The starting design is an antibody Fv that sits against a FeS cluster biogenesis domain-containing protein from Bacillaceae, mostly through its heavy-chain loops. All structures and binding outcomes here are computed predictions, and none comes from an assay.

Target sequence: MKLEISQEAAQWYKEELELQANQSLRLFVRYGGVGGLQPGFSLAVKPEQPKEPLTQTSKEEITFYIEEEDSWYFDGHDLTVKYDASLDEPSFDYNETA

Starting design: VH: QVQLVQSGAEVKKPGESVKVSCKASGYISNLPFSHWVRQAPGQGLEWMGWINTVIDYTQYNEKFKGRVTITADKSTSTAYMELSSLRSEDTAVYYCARANEAIAYWGQGTTVTVSS VL: DIQMTQSPSSLSASVGDRVTITCKASQNIDDDLAWYQQKPGKAPKLLISSATSLESGVPSRFSGSGSGTDFTLTISSLQPEDFATYFCQQYLTTPFTFGQGTKVEIK

Backbone model:
Amino acid sequence: MKLEISQEAAQWYKEELELQANQSLRLFVRYGGVGGLQPGFSLAVKPEQPKEPLTQTSKEEITFYIEEEDSWYFDGHDLTVKYDASLDEPSFDYNETA
Amino acid sequence: QVQLVQSGAEVKKPGESVKVSCKASGYISNLPFSHWVRQAPGQGLEWMGWINTVIDYTQYNEKFKGRVTITADKSTSTAYMELSSLRSEDTAVYYCARANEAIAYWGQGTTVTVSS
Amino acid sequence: DIQMTQSPSSLSASVGDRVTITCKASQNIDDDLAWYQQKPGKAPKLLISSATSLESGVPSRFSGSGSGTDFTLTISSLQPEDFATYFCQQYLTTPFTFGQGTKVEIK
Repeated sequence: MKLEISQEAAQWYKEELELQANQSLRLFVRYGGVGGLQPGFSLAVKPEQPKEPLTQTSKEEITFYIEEEDSWYFDGHDLTVKYDASLDEPSFDYNETA
Repeated sequence: QVQLVQSGAEVKKPGESVKVSCKASGYISNLPFSHWVRQAPGQGLEWMGWINTVIDYTQYNEKFKGRVTITADKSTSTAYMELSSLRSEDTAVYYCARANEAIAYWGQGTTVTVSS
Repeated sequence: DIQMTQSPSSLSASVGDRVTITCKASQNIDDDLAWYQQKPGKAPKLLISSATSLESGVPSRFSGSGSGTDFTLTISSLQPEDFATYFCQQYLTTPFTFGQGTKVEIK
């Protein structure tokens, strides 16, 4: 499973959450919400230090990562985090792993 | 017409197991979560666990972990909850419920009485 | 686990009264809070989701407010069919937890 984030999305999170350099942002599975890959779940974010990261990437001096405990959610998909300019917010693109 | 219909009342002895069924009909059979909630006489509500029936993902309240098993049969739109090693304090009404997020649809309840 | 504490545990009121029930979470639950009504021998009935969103078919005299840790259910003018026990429930994180209930009785 591969995690990518655009510079625009990373900058948005950094500003919105007032993140400092070298902080970590966890992408985690929550109950409910809309637009998720699995029915009845969605992806959310919170500042948190990694424990057992499945995958991670660094952008804007922030580490973005997914924990092993959330691997079930992605079920053969990679995640690309983009910036949606029309909504002025990040968006999650789930793509099947080749 | 949407309904959650549970199996009938059960009387059990300590140490036995009980398996309660819950059949969904109508559009609620497409809601991804099947929850189980119990209520002892004169007490509040206690969440036991769930199954996401689309992906077969379960979580249990740690209080019941090791004694509760939640399963589903997608072909019959039926969820099951099995509680093993029954104790007298397991005497309660057991509800199934279906949800996408907040629990909107509840079964009629199944009374389980555990007595020696 | 997130504890949900309701106040009061019971109250007596007359038809037409304004009734207020509070629910406090032991930690922030954003707006992931539901309110239920339960009558004796019946399953709970969802009244409000997302702290403030009235469920379809629920009378407009019911309203919810709050976010974070402090939440309120209000019945603006109590009706005879509203005498019941009311529960709050958080659904931010498992295990989902309910308040202990508030019994609304006729005065």

Numbering is sequential along each chain, not by an antibody scheme. Binder residues are marked heavy-chain or light-chain, and unmarked residues belong to the target.

Target Tyr31 lies among heavy-chain Phe33 and Trp50 and light-chain Tyr91 and Phe96, and it hydrogen-bonds to heavy-chain His35 and the backbone of heavy-chain Glu101. Arg30 forms salt bridges with that glutamate and light-chain Asp32. CDR-H2 covers Phe41, Trp72 and the loop around Pro39.

Each mutant is built on, and compared with, the best design so far, which we call the parent sequence.

## Mutant 1: Two tyrosines

In a word, the prediction for heavy-chain Y57K with light-chain Y91L is worse. In the parent sequence, heavy-chain Tyr57 rests on Phe41 and Trp72, and light-chain Tyr91 on Tyr31. The mutant cannot be placed reliably. Putting a charge beside aromatic rings and removing a ring beside Tyr31 could each be costly.

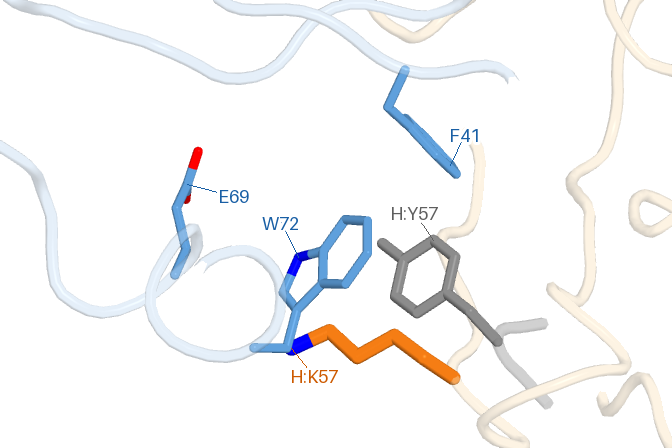
Heavy-chain Y57K near Phe41, Glu69 and Trp72, with the old side chain gray, the new one orange and target residues blue. The close-ups each come from a single predicted structure, whose polar contacts are dashed; the text follows the consensus of the predictions, so the two can differ.

## Mutant 2: More nonpolar surface

Heavy-chain P32F and N100I with light-chain F96W give lower predicted affinity. The original proline meets Pro39, the asparagine grazes Tyr31 and Gly40, and the phenylalanine lies against Tyr31. No dependable pose emerges, so crowding is only a possible explanation.

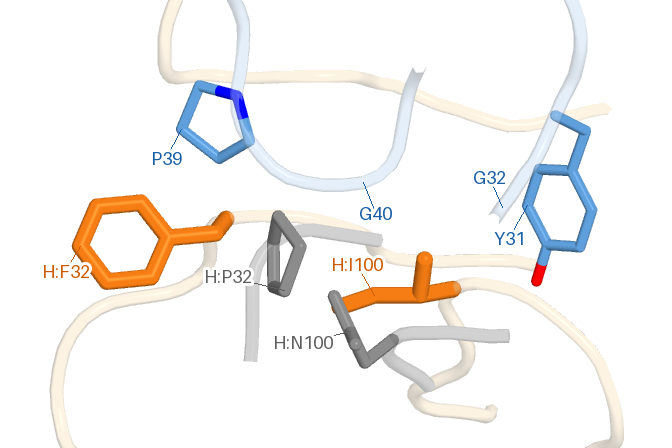
Heavy-chain N100I and P32F, overlaid on the earlier pose, near Tyr31, Gly32, Pro39 and Gly40.

## Mutant 3: CDR-H1 and CDR-L3

Carrying heavy-chain P32E and light-chain L92A, the binder is expected to attach more firmly. The glutamate touches Pro39 as proline did, while light-chain position 92 has no lasting contact in either form. Elsewhere, heavy-chain Glu101 gains a hydrogen bond to the Gly33 backbone. Removing a rigid proline may let the loops settle, but neither replacement can be credited alone. Both are carried forward.

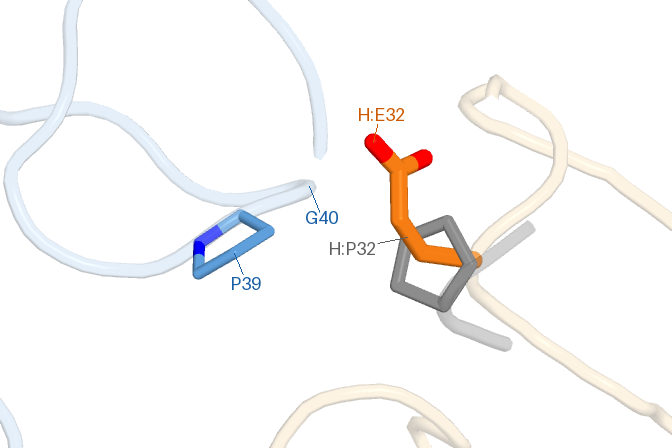
Heavy-chain P32E beside Pro39 and Gly40.

## Mutant 4: Glutamate to leucine

Heavy-chain E32L appears to leave predicted binding about the same. Leucine keeps the Pro39 contact, although heavy-chain His35 loses its hydrogen bond to Tyr31. The charge therefore seems dispensable in this parent sequence, which stays unchanged.

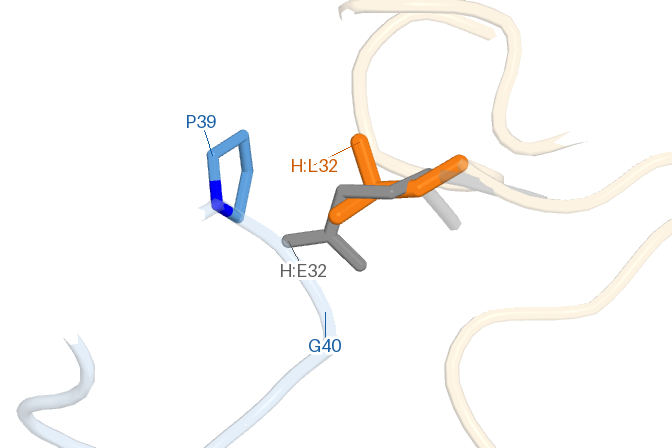
Heavy-chain E32L beside Pro39 and Gly40.

## Mutant 5: Tyrosine to leucine

The one-word forecast for heavy-chain Y57L is better. Leucine covers Phe41 and Trp72 as tyrosine did, and the hydrogen bond to the Gly33 backbone passes from heavy-chain Glu101 to heavy-chain Asn100. A smaller nonpolar side chain plausibly shields the target's rings while letting the binder seat differently. This replacement joins the parent sequence.

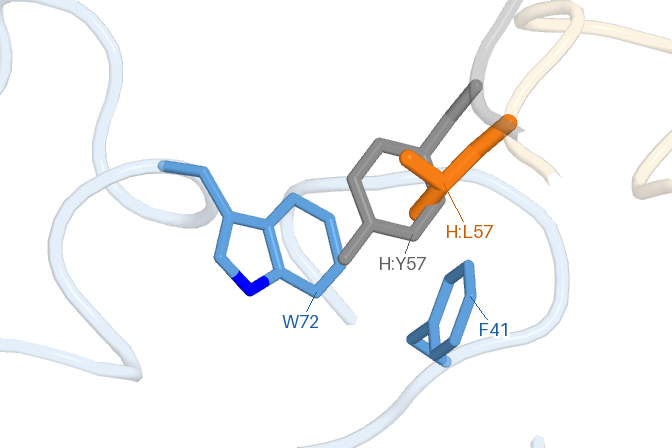
Heavy-chain Y57L beside Phe41 and Trp72.

## Mutant 6: Isoleucine to phenylalanine

For heavy-chain I55F, computed affinity is far lower. Isoleucine touches Pro39 in the current parent sequence, whereas phenylalanine reaches Gln38, Phe41 and Trp72. Heavy-chain Glu101 regains its bond to Gly33, but heavy-chain Asn52 loses its hydrogen bond to the Pro39 backbone, heavy-chain Val54 leaves Pro39, and heavy-chain Glu32 leaves Gly40. The larger ring seems to make its own contacts at the expense of its neighbours' hold on the target loop.

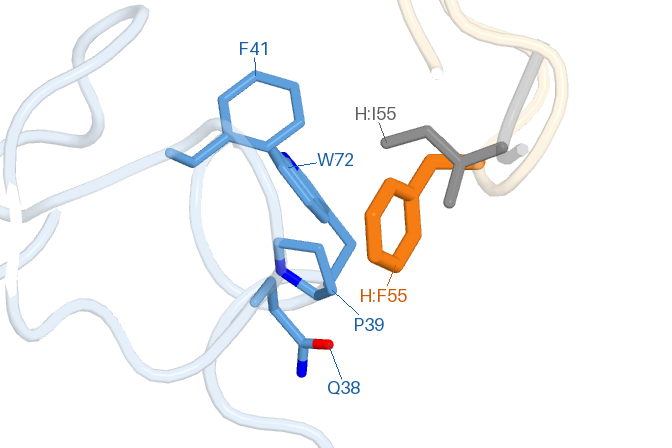
Heavy-chain I55F near Gln38, Pro39, Phe41 and Trp72, with the old binder overlaid on the new pose.

## Mutant 7: Serine to glutamate

With heavy-chain S29E, the binder is predicted to hold about as firmly as before. Neither side chain engages the target consistently, which probably explains why the added charge matters little. The serine stays.

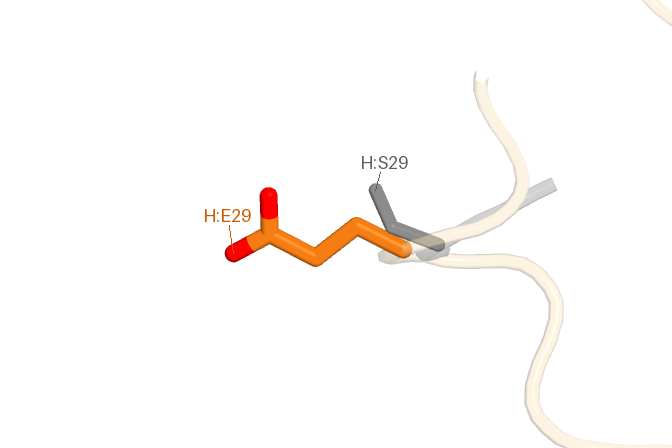
Heavy-chain S29E, with no target residue near enough to draw.

## Mutant 8: CDR-H2 and CDR-H3

Heavy-chain V54A, I55Y and N100D appear to impair modelled binding severely. In the parent sequence, the valine and isoleucine touch Pro39, while the asparagine touches Gly32 and hydrogen-bonds to the Gly33 backbone. The mutant's placement is uncertain. Its new ring recalls mutant 6, but lost packing or added charge could also contribute.

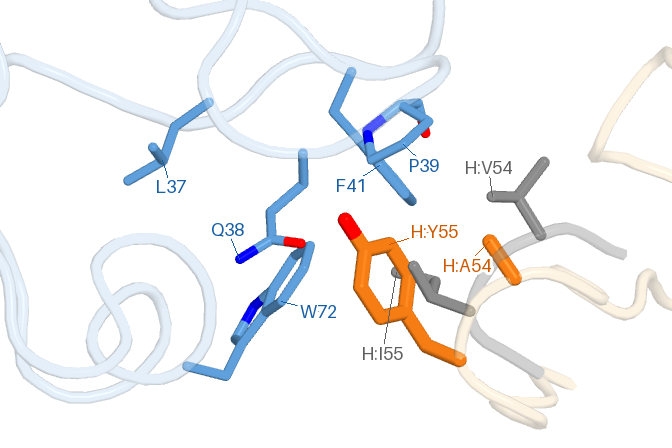
Heavy-chain I55Y and V54A, overlaid on the earlier pose, near Leu37, Gln38, Pro39, Phe41 and Trp72.

## Mutant 9: Across the heavy-chain loops

Summed up briefly, the prediction for heavy-chain F33L, N52L and E101V is far worse. These replacements remove the ring spanning Tyr31, Gly40 and Phe41, the amide bonded to the Pro39 backbone, and the charge paired with Arg30. Aliphatic side chains cannot reproduce those polar interactions, although without a trustworthy pose we cannot say which loss matters most.

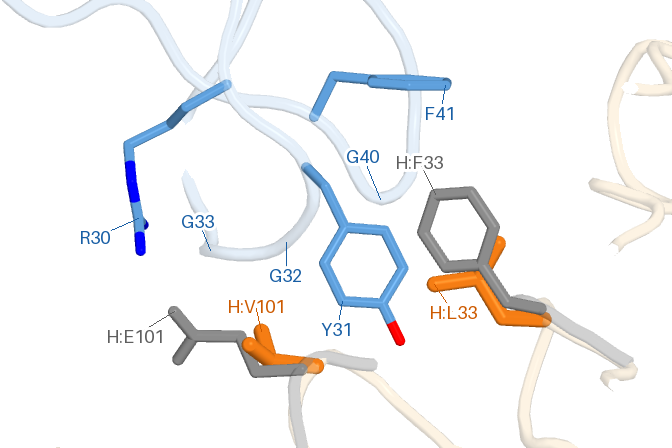
Heavy-chain F33L and E101V, overlaid on the earlier pose, near Arg30 through Gly33, Gly40 and Phe41.

## Mutant 10: Tyrosine and lysine in CDR-H2

Heavy-chain W50Y with L57K has a predicted affinity far below that of the parent sequence. The original tryptophan meets Phe41, the leucine meets Phe41 and Trp72, and the new contacts cannot be assigned. As in mutant 1, lysine may suit this aromatic patch poorly, though it is never tested alone.

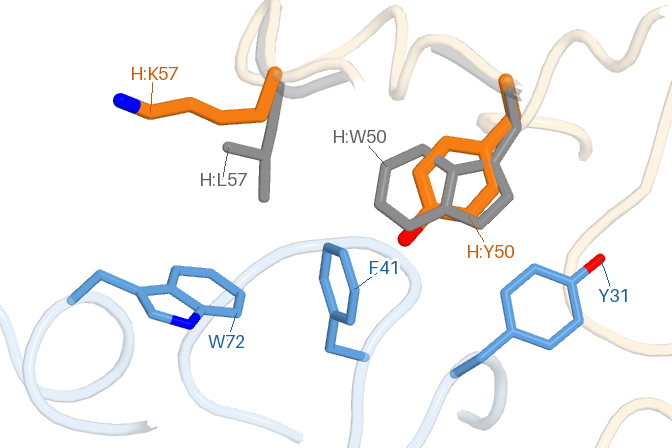
Heavy-chain L57K and W50Y, overlaid on the earlier pose, near Tyr31, Phe41 and Trp72.

## Mutant 11: Glutamate to aspartate

Carrying heavy-chain E101D, the binder is expected to attach less firmly. Aspartate keeps the backbone hydrogen bond to Tyr31 but loses the Arg30 salt bridge and the Gly32 contact. Heavy-chain Asn100 also loses its bond to Gly33. Since aspartate has the same charge and is one methylene shorter, reach is the likely problem.

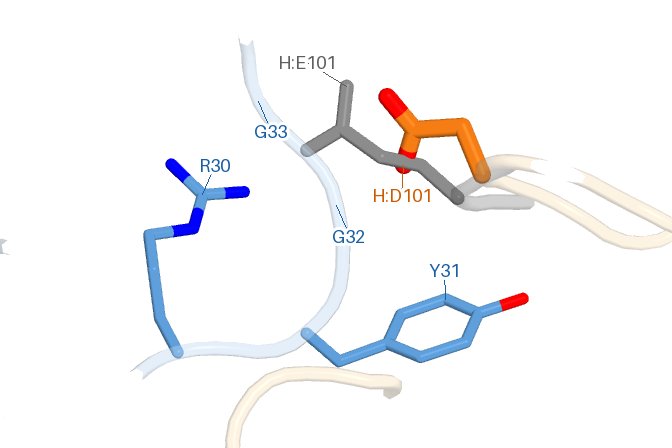
Heavy-chain E101D near Arg30, Tyr31, Gly32 and Gly33.

## Mutant 12: Replacements in both chains

Heavy-chain D56G with light-chain D32N and Y91W appears to improve predicted binding. Heavy-chain position 56 has no stable contact before or after, light-chain Asn32 gives up the Arg30 salt bridge, and light-chain Trp91 keeps the contact with Tyr31.

Elsewhere, heavy-chain Trp50 regains contact with Tyr31, the backbone of heavy-chain Asn100 hydrogen-bonds to Tyr31, and heavy-chain Glu32 hydrogen-bonds to the Gly40 backbone. The broader indole ring may enclose Tyr31 better, but its effect is not isolated. All three replacements enter the parent sequence.

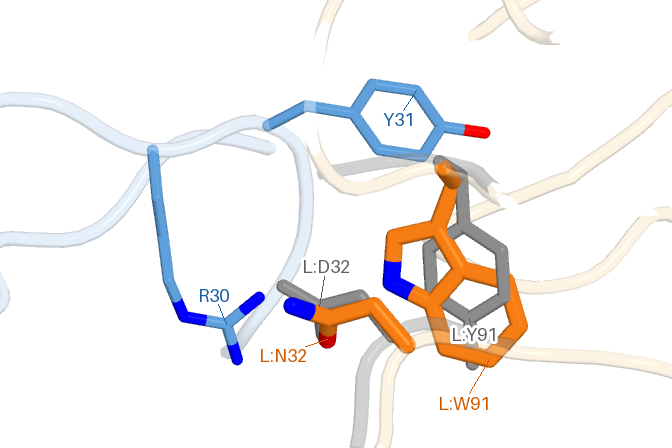
Light-chain Y91W and D32N beside Arg30 and Tyr31.

## Mutant 13: Methionine and tryptophan in CDR-H2

The short verdict on heavy-chain N52M with L57W is far worse predicted binding. Methionine cannot donate asparagine's hydrogen bond to the Pro39 backbone, and tryptophan needs much more room than leucine beside Phe41 and Trp72. Either could be responsible, and no clear pose is available to distinguish them.

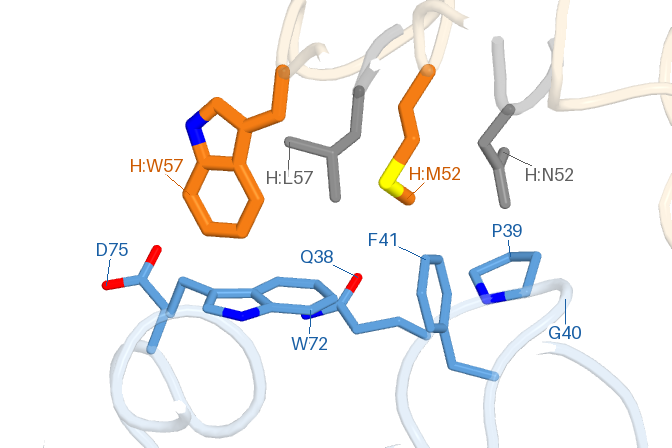
Heavy-chain N52M and L57W near Gln38 through Phe41, Trp72 and Asp75.

## Mutant 14: Redistributing the rings

With heavy-chain F33S, W50F and L57Y, modelled affinity is lower. Serine retains Tyr31 but loses Gly40 and Phe41, while the new phenylalanine and tyrosine keep their predecessors' partners. Heavy-chain Glu32 loses its bond to Gly40, and heavy-chain Asn100 its hold on Gly32 and Gly33. New contacts from heavy-chain Ile55 to Trp72 and heavy-chain Glu101 to Gly33 apparently do not compensate.

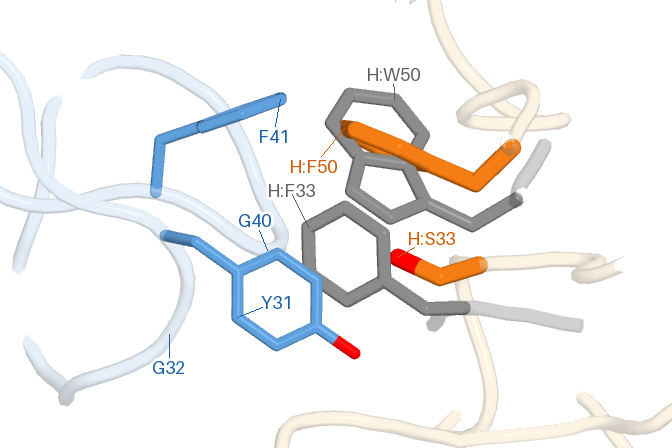
Heavy-chain F33S and W50F near Tyr31, Gly32, Gly40 and Phe41.

## Mutant 15: Revisiting two positions

Bearing heavy-chain E32L and L57Y, the binder is predicted to attach far less firmly. Leucine keeps Pro39 but loses the packing and hydrogen bond at Gly40, which the glutamate was not making when mutant 4 was tried. The same replacement may thus cost more in a different parent sequence.

Tyrosine still covers Phe41 and Trp72, but heavy-chain Ile55 shifts from Phe41 to Gln38. Heavy-chain Asn100 leaves Gly32 and yields its Gly33 bond to heavy-chain Glu101. This reverses the exchange in mutant 5, so the tyrosine may share the blame.

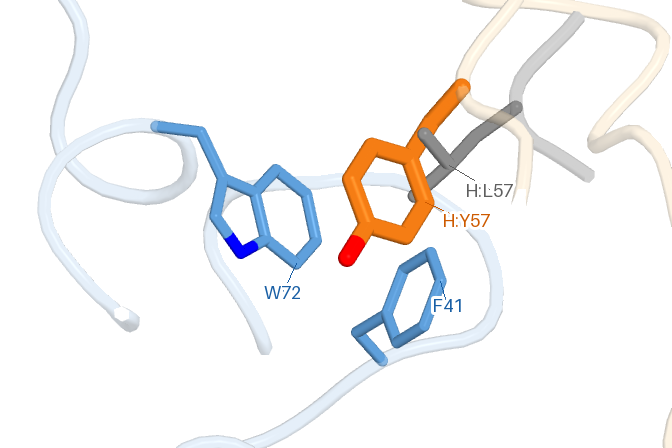
Heavy-chain L57Y beside Phe41 and Trp72.

## What this target wants

The best design overall is mutant 12, which carries heavy-chain P32E, D56G and Y57L and light-chain D32N, Y91W and L92A. It is predicted to bind far better than the starting design, with moderate confidence in the modelled interface.

Final design: VH: QVQLVQSGAEVKKPGESVKVSCKASGYISNLEFSHWVRQAPGQGLEWMGWINTVIGLTQYNEKFKGRVTITADKSTSTAYMELSSLRSEDTAVYYCARANEAIAYWGQGTTVTVSS VL: DIQMTQSPSSLSASVGDRVTITCKASQNIDDNLAWYQQKPGKAPKLLISSATSLESGVPSRFSGSGSGTDFTLTISSLQPEDFATYFCQQWATTPFTFGQGTKVEIK

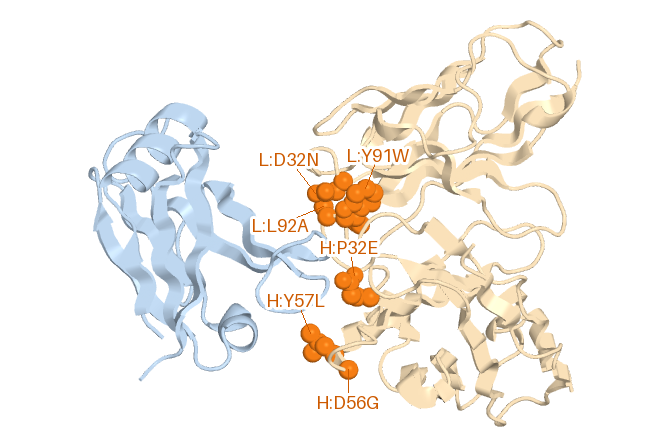
The final complex, with the target pale blue, the binder pale orange and side chains that differ from the start as orange spheres.

The predictions favor an aromatic enclosure for Tyr31, built from heavy-chain Phe33, Trp50 and the hydrogen-bonding His35, together with light-chain Trp91 and Phe96. Over Pro39, Phe41 and Trp72, they favor compact nonpolar side chains: heavy-chain Val54, Ile55 and Leu57. The target's loop backbone takes polar partners, with heavy-chain Asn52 at Pro39, heavy-chain Glu32 at Gly40 and heavy-chain Asn100 at Gly33. Arg30 is best met by the full reach of heavy-chain Glu101, whereas the light-chain salt bridge appears expendable.

The clearest things to avoid, judging from single replacements, are phenylalanine at heavy-chain position 55, tyrosine at heavy-chain position 57 and a shorter acid at heavy-chain position 101. Less certainly, because the evidence comes from combined replacements, the predictions also disfavor lysine or tryptophan at heavy-chain position 57, nonpolar substitutes for heavy-chain Asn52, and smaller side chains in place of heavy-chain Phe33 or Trp50.